A tyrosine near the end of a helix, flanked by short loops, marked the site addressed on the target, a bacterial RNA methyltransferase. The binder was a 70-residue minibinder that met this surface with two helices.

Target sequence: MEQITSAQNNRIKQANKLKKKRERDKTGLALIEGVHLIEEAYQSGIVITQLFAIEPARLDQQIIAYAQEVFEINMKVAESLSGTVTPQGFFAIIEKPQYDISKAQQVLLIDRVQDPGNLGTLIRTADAAGMDAVIMEKGTTDPYQDKVLRASQGSVFHLPVMTQDLDTFITQFNGPVYGTALENAVAYKEVTSSDSFALLLGNEGEGVNPELLAHTTQNLIIPIYGKAESLNVAIAGSILLYHLKG

Starting binder sequence: LPPWLDPEYSPRDRERLRKARIRRLRNMIPKPKKLIAKAEAAGDSPENRARIATLRKQLVEAEAELAELE

Structure prediction before any mutation:
């Protein structure tokens, strides 16, 4: 097994460039950290181009065989690659998957969620609820950044998560599209589950783009009975998703 | 009990869970096939034979599960 002991090695430099969205977009690659994310990527059939491990023997031999290249690294290299203070010492470069969602019936639409924790939680919730896809508008935070990957706990690999023009998607979608806004809204309990629906969630500060709201079938609100001014978007999304799923 | 057979899930949710597993298996299966073909073309060695054997086991298990679900 080939060893890499310097953070100046070209493979480590290239891996570190994937911490930036521009390089992920250019290459179609992403960097993931930790045994759990690597296992989830493997189980989902994600292409693992390079695997970096301090202690390769701790990885399942099936994952080692599945990776195109495997390197043993030292702690200095792991510290260079890590997005955390205490690195796990396990990293992979993956190809970002491509998806066909033409048959998706139950979808979560995300308009410009900015907080990585909120996005990761929403992806995890969509996975748990059995949604067919998570579709994001341009300007939403990148699901392949380290913080979103960690918050999603591998769910980013369990279902389609992709960027598309939401205006076009909503116009072509065969089913009700529920917005989250106060204008012309009903309490969410007034709508019932169906086999096909889209739920549209918006930016933490600005909410959903009004141009998108013009195409929704019905806007929903979650009544607030206490003194809170609003719910966190990931919490609101979770309540609405599970209600609409039935 | 696999989720698509678990009566605590609704019939609709059981079917969606089954379809999700089928989708994951169909996405998985081509990858070991490509890796085996590449490794076979790269020549014979003990390490390469062991890797091919591991990949073939992965493929056989995935194909068997897919056949049961379809």
């Amino acid at each position: 097994m080939e060893q890499i002991t310097s953070a100046q090695n070209n493979r480590i430099k290239q891996a570190n460039k994937l911490k930036k969205k521009r390089e992920r977009d250019k290459t179609g690659l992403a960097l993931i950290e930790g045994v759990h994310l690597i296992e989830e990527a493997y189980q989902s059939g994600i292409v693992i181009t390079q695997l970096f491990a301090i202690e390769p023997a701790r990885l399942d031999q099936q994952i080692i065989a599945y990776a195109q290249e495997v390197f043993e690294i030292n702690m200095k290299v792991a510290e260079s690659l890590s997005g955390t203070v205490t690195p796990q010492g396990f990293f992979a470069i993956i190809e970002k998957p491509q998806y066909d969602i033409s048959k998706a019936q139950q979808v979560l639409l995300i308009d410009r969620v900015q907080d990585p924790g909120n996005l990761g939680t929403l992806i995890r919730t969509a996975d748990a609820a059995g949604m067919d896809a998570v579709i994001m508008e341009k300007g939403t935070t990148d699901p392949y950044q380290d913080k979103v990957l960690r918050a999603s706990q591998g769910s980013v690999f369990h279902l389609p998560v992709m960027t598309q023009d939401l205006d076009t998607f909503i116009t072509q979608f065969n089913g009700p599209v529920y917005g989250t806004a106060l204008e012309n809204a009903v309490a969410y309990k007034e709508v019932t589950s169906s086999d096909s629906f889209a739920l549209l969630l918006g930016n933490e500060g600005e909410g959903v783009n009004p141009e998108l709201l013009a195409h929704t079938t019905q806007n929903l609100i979650i009544p607030i009975y206490g003194k809170a001014e609003s719910l966190n978007v990931a919490i609101a999304g979770s309540i609405l998703l599970y209600h609409l799923k039935g | 009990l696999p989720p698509w057979l678990d009566p605590e899930y609704s019939p609709r949710d059981r079917e969606r869970l089954r379809k999700a597993r089928i989708r994951r298996l169909r996405n998985m299966i081509p990858k070991p096939k490509k890796l085996i073909a590449k490794a076979e073309a790269a020549g014979d060695s003990p390490e390469n034979r062991a890797r091919i054997a591991t990949l073939r086991k992965q493929l056989v298990e995935a194909e068997a599960e897919l056949a049961e679900l379809e």

All structures and binding outcomes were computed predictions, not measurements. In the starting model, binder Met28, Lys31 and Leu35 of the first helix surrounded that tyrosine, target Tyr66, while the second helix lay across target Gln62 and Ala65. Each step mutated the best binder so far, called the reference, and was compared with it.

## Step 1: Arg51Trp

Arg51Trp was predicted to be strongly detrimental. In the binder's second helix, Arg51 had rested on target Ala65 and hydrogen-bonded to the backbone of Ala65 and Ala67. The variant could not be placed reliably on the target. A rigid indole probably could not reproduce the way arginine reached backbone carbonyls at a helix end. The reference was retained.

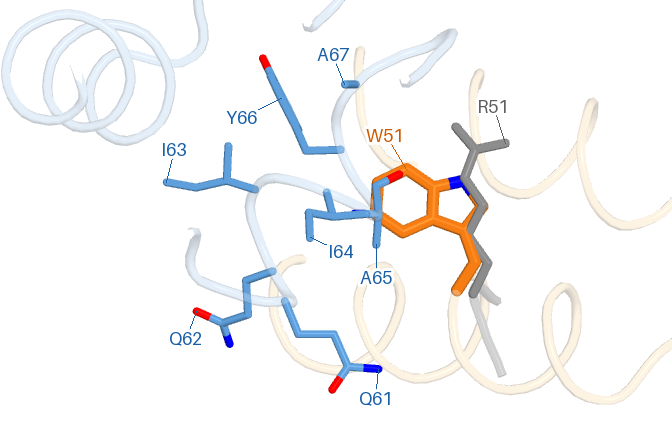
Arg51Trp laid onto the earlier pose near target Ala65, Tyr66 and Ala67, with the old side chain gray, the new one orange and target residues blue. Here and below, any dashes link polar atoms that lie close in one sampled model; some don't hold up in repeat predictions, and the text doesn't count them.

## Step 2: Lys31Phe

Following Lys31Phe, the binder was expected to bind far more tightly, and it became the reference. Phenylalanine kept the lysine's packing against target Val47 and Tyr66 but gave up its hydrogen bond to the Gly45 backbone. This largely nonpolar patch may have preferred an uncharged neighbor. Elsewhere, binder Arg12 traded its salt bridge with target Asp195 for contacts with Gln105 and Gln106, and binder Asn27 lost its hydrogen bond to the target Ser44 backbone.

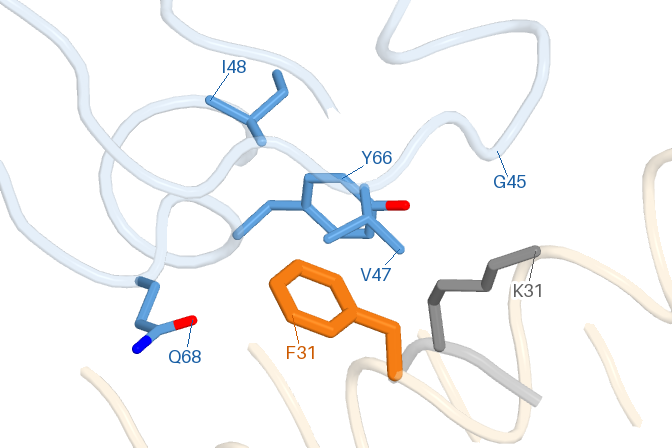
Lys31Phe beside target Gly45, Val47 and Tyr66.

## Step 3: Arg12Val

After Arg12Val, the binder showed a large loss in predicted affinity, and the mutation was dropped. Early in the first helix, Arg12 had hydrogen-bonded to target Gln105 and the Asp195 backbone and leaned on Gln106. Valine, presumably too short and nonpolar for this polar region, made no lasting contact. The salt bridge from binder Asp13 to target Lys245 also disappeared, as did packing of binder Asn27 and Met28 against target Gly45 and Tyr42, respectively.

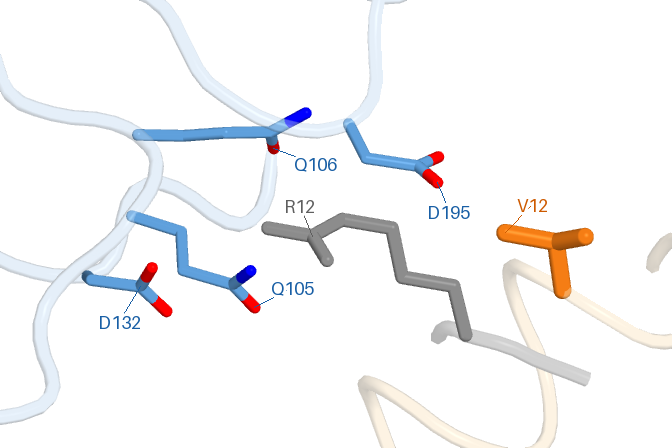
Arg12Val with target Gln105, Gln106, Asp132 and Asp195.

## Step 4: Met28Leu

Met28Leu severely hurt modeled binding and was not kept. Methionine had lain against target Tyr42, whereas leucine met Gly45 instead, and binder Arg24 lost contact with target Ser44. Since both side chains are hydrophobic, shape was the likelier cause, with the flexible, unbranched methionine fitting where leucine did not.

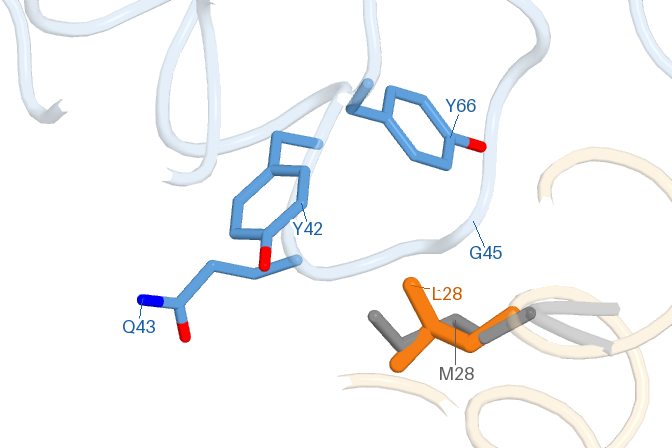
Met28Leu among target Tyr42, Gly45 and Tyr66.

## Step 5: Arg12Lys

For the Arg12Lys variant, binding was predicted to deteriorate, so the reference stood. Lysine formed a salt bridge with target Asp195 but lacked the arginine's contacts with Gln105 and Gln106. Binder Arg16, Asn27 and Met28 also lost packing against target Gly130, Gly45 and Tyr42, respectively. The penalty was smaller than with valine, suggesting that length and positive charge helped but did not replace the broad guanidinium group.

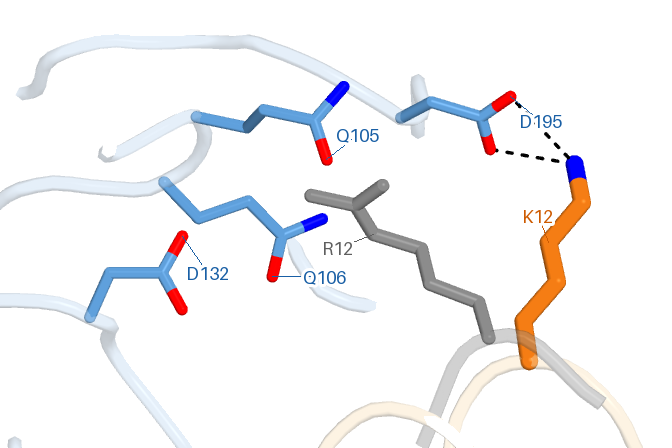
Arg12Lys with target Gln105, Gln106 and Asp195.

## Step 6: Arg51Phe

The affinity of the Arg51Phe variant was estimated to be far lower than that of the reference, which was retained. No trustworthy arrangement of the complex emerged, so new contacts could not be assessed. A phenyl ring has no donor to replace the arginine's hydrogen bonds to the target backbone at Ala65 and Ala67, a plausible cause of the loss.

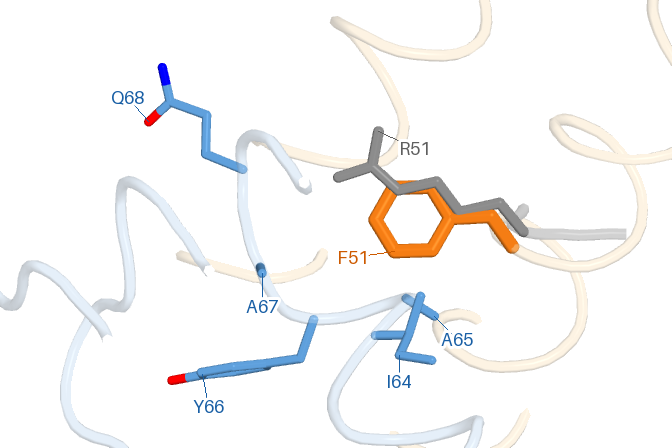
Arg51Phe laid onto the earlier pose near target Ala65, Ala67 and Gln68.

## Step 7: Lys19Arg and Gln58Val

Lys19Arg and Gln58Val together were computed to be beneficial, and both entered the reference. In the first helix, Lys19 had made no persistent contact, and arginine only grazed target Asp132. In the second, Gln58 had hydrogen-bonded to target Tyr42 and the Gln62 backbone, whereas valine simply packed against Gln62. Either charge attraction or compact nonpolar packing might have helped, but neither mutation was tested alone.

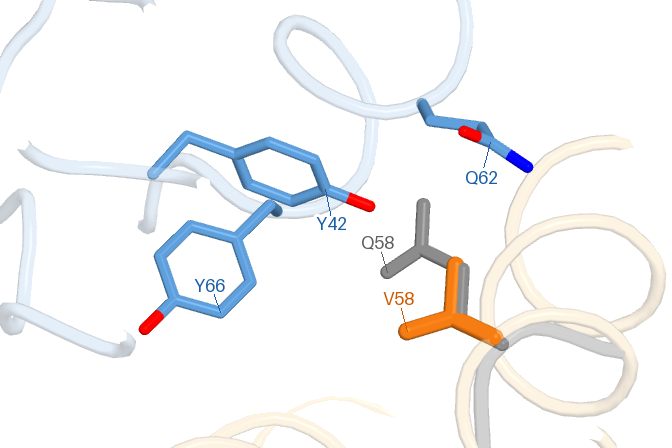
Gln58Val beside target Tyr42, Gln62 and Tyr66.

## Step 8: Arg51Phe

Following Arg51Phe, now made in the updated reference, the binder was expected to bind far less tightly, and the mutation was discarded. Arginine had still been bonded to the backbone of target Ala65 and Ala67, and the variant again lacked a dependable placement. The mutations of step 7 evidently did not compensate.

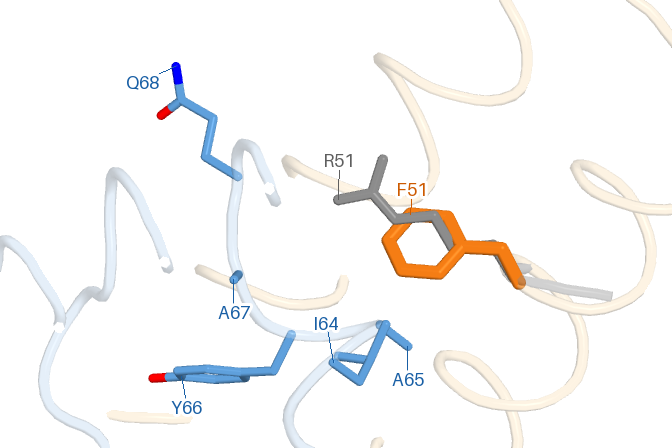
Arg51Phe overlaid on the preceding reference's pose, with target Ala65, Tyr66 and Ala67.

## Step 9: Pro32Ile

After Pro32Ile, the binder showed a gain in predicted affinity and became the reference. Both residues lay against target Tyr66, so the contacts alone did not explain the gain. Proline lacks the backbone amide hydrogen used in helical bonding, and isoleucine may have steadied the first helix or covered the ring better.

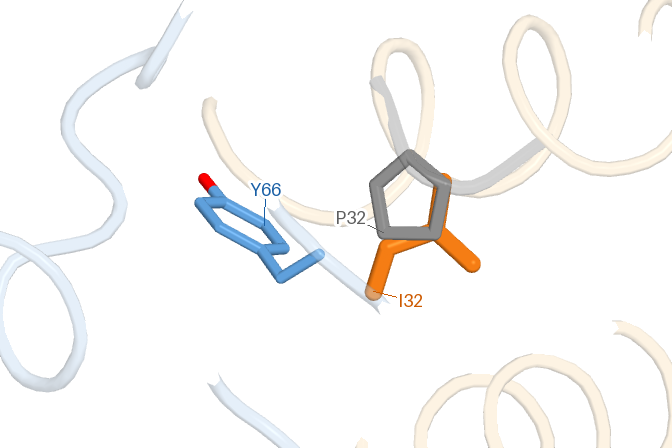
Pro32Ile next to target Tyr66.

## Step 10: Phe31Asn

Phe31Asn neither clearly helped nor hurt modeled binding, and phenylalanine stayed. Its ring had touched target Val47, Tyr66 and Gln68. Asparagine contacted only Tyr66 but added a hydrogen bond to it, while binder Met28 lost contact with that tyrosine. The polar bond may have offset the lost packing, and the gain in step 2 now seemed to owe more to removing lysine than to adding a ring.

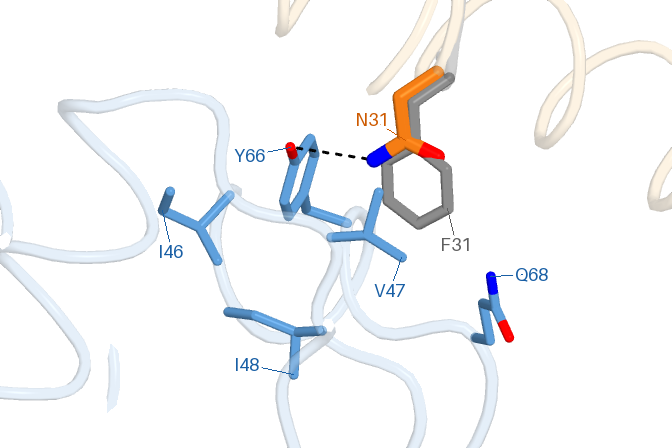
Phe31Asn among target Val47, Tyr66 and Gln68.

## Step 11: Arg51Leu

For the Arg51Leu variant, binding was predicted to deteriorate sharply, leaving the reference unchanged. The binder's position on the target became uncertain. An aliphatic residue thus fared like the aromatic ones, which pointed to the lost hydrogen bonds with target Ala65 and Ala67, rather than ring bulk, as the shared problem.

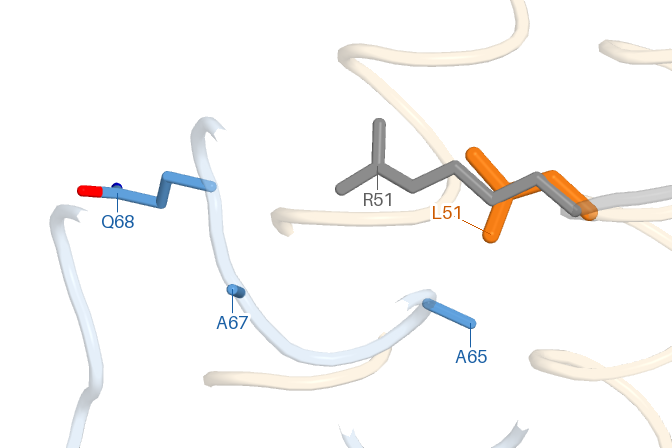
Arg51Leu laid onto the earlier pose near target Ala65, Ala67 and Gln68.

## Step 12: Arg24Ala

The affinity of the Arg24Ala variant was estimated to be higher than that of the reference, which it replaced. Alanine preserved the first helix's contact with target Ser44, and binder Arg21 gained a hydrogen bond to the target Gln43 backbone. A small, helix-favoring residue apparently sufficed here and may have left room for the arginine one turn away.

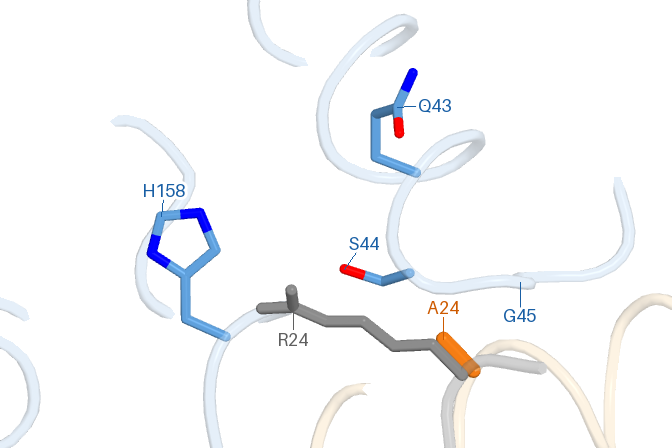
Arg24Ala with target Gln43, Ser44 and His158.

## Step 13: Phe31His

Phe31His was predicted to be essentially inconsequential and was not adopted. Histidine retained the packing against target Val47, Tyr66 and Gln68 and added a hydrogen bond to the Tyr66 backbone. That bond may only have repaid the cost of taking a polar ring out of water. As with asparagine, a largely neutral side chain was tolerated.

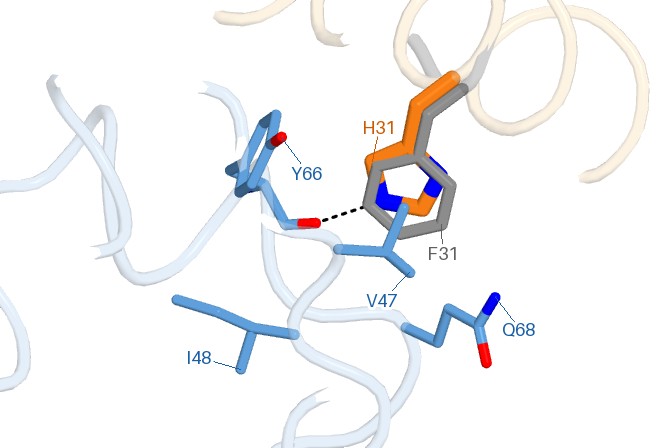
Phe31His among target Val47, Tyr66 and Gln68.

## Step 14: Glu8Lys and Met28Phe

Following Glu8Lys and Met28Phe, the binder was expected to bind far less tightly, and neither was kept. Glu8, in a binder loop, had no stable partner, and lysine merely brushed target Gln98. Met28 had nestled among target Tyr42, Gly45 and Tyr66, but phenylalanine lay against Gln61, Ile64 and Ala65, and binder Asn27 left target Gly45. The ring may have displaced the binder, consistent with the sensitivity to shape inferred from leucine, although the charge reversal could also have contributed.

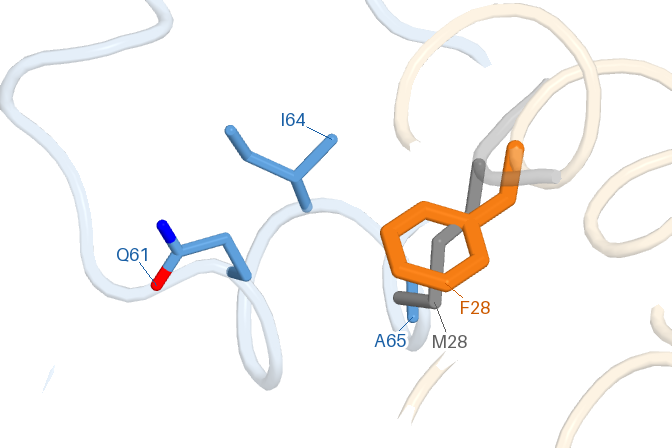
Met28Phe near target Gln61, Ile64 and Ala65, with the old binder laid onto the new pose.

## Step 15: Asn27Arg

After Asn27Arg, predicted affinity was about level with that of the reference, which was retained. Arginine kept this first-helix position's contact with target Gly45, reached Pro97 and hydrogen-bonded to the Ser44 backbone. Binder Arg23, however, lost its packing against target Tyr99, possibly cancelling the benefit.

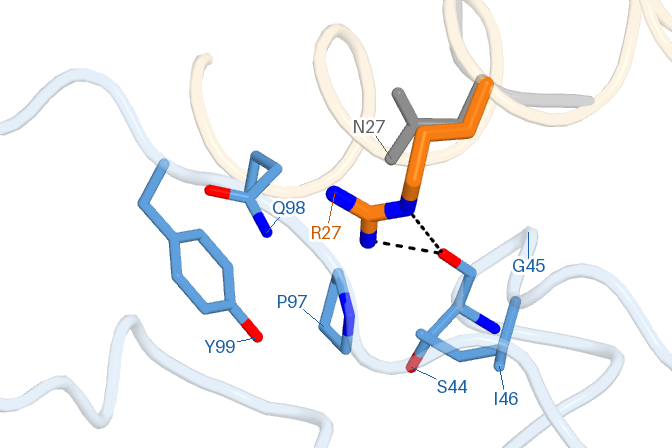
Asn27Arg with target Ser44, Gly45, Pro97 and Tyr99.

## Final design and target preferences

The best design was that of step 12, carrying Lys19Arg, Arg24Ala, Lys31Phe, Pro32Ile and Gln58Val. It was predicted to bind far better than the start, through a confidently modeled interface.

Final binder sequence: LPPWLDPEYSPRDRERLRRARIRALRNMIPFIKKLIAKAEAAGDSPENRARIATLRKVLVEAEAELAELE

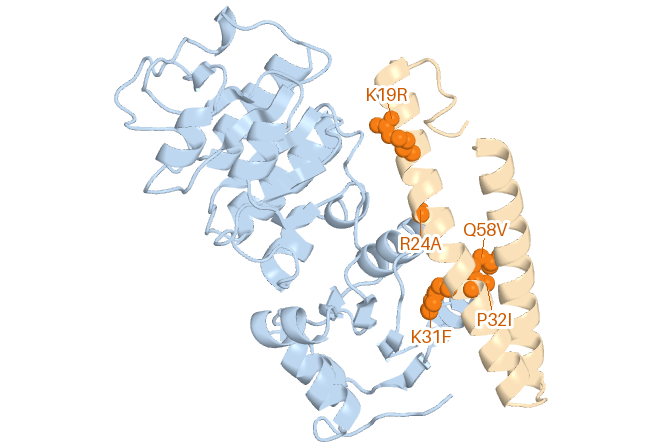
The whole final complex, with the target pale blue, the binder pale orange and side chains differing from the start as orange spheres.

The predictions favored a binder with arginine at position 51, bonded to the target backbone at Ala65 and Ala67, and at position 12, near target Gln106 and Asp132. In the final model, binder Arg12 and Arg19 formed salt bridges with target Asp132, and binder Asp13 paired with target Lys245. Around target Tyr66, the preferred binder residues were a flexible methionine at 28, isoleucine over proline at 32, and an uncharged residue at 31, where phenylalanine, histidine and asparagine performed similarly. Alanine was favored over arginine at 24, while valine at 58 and arginine at 19 were supported only as a pair. The predictions argued against hydrophobic replacements at 51, valine or lysine at 12, lysine at 31, and leucine or, less certainly, phenylalanine at 28.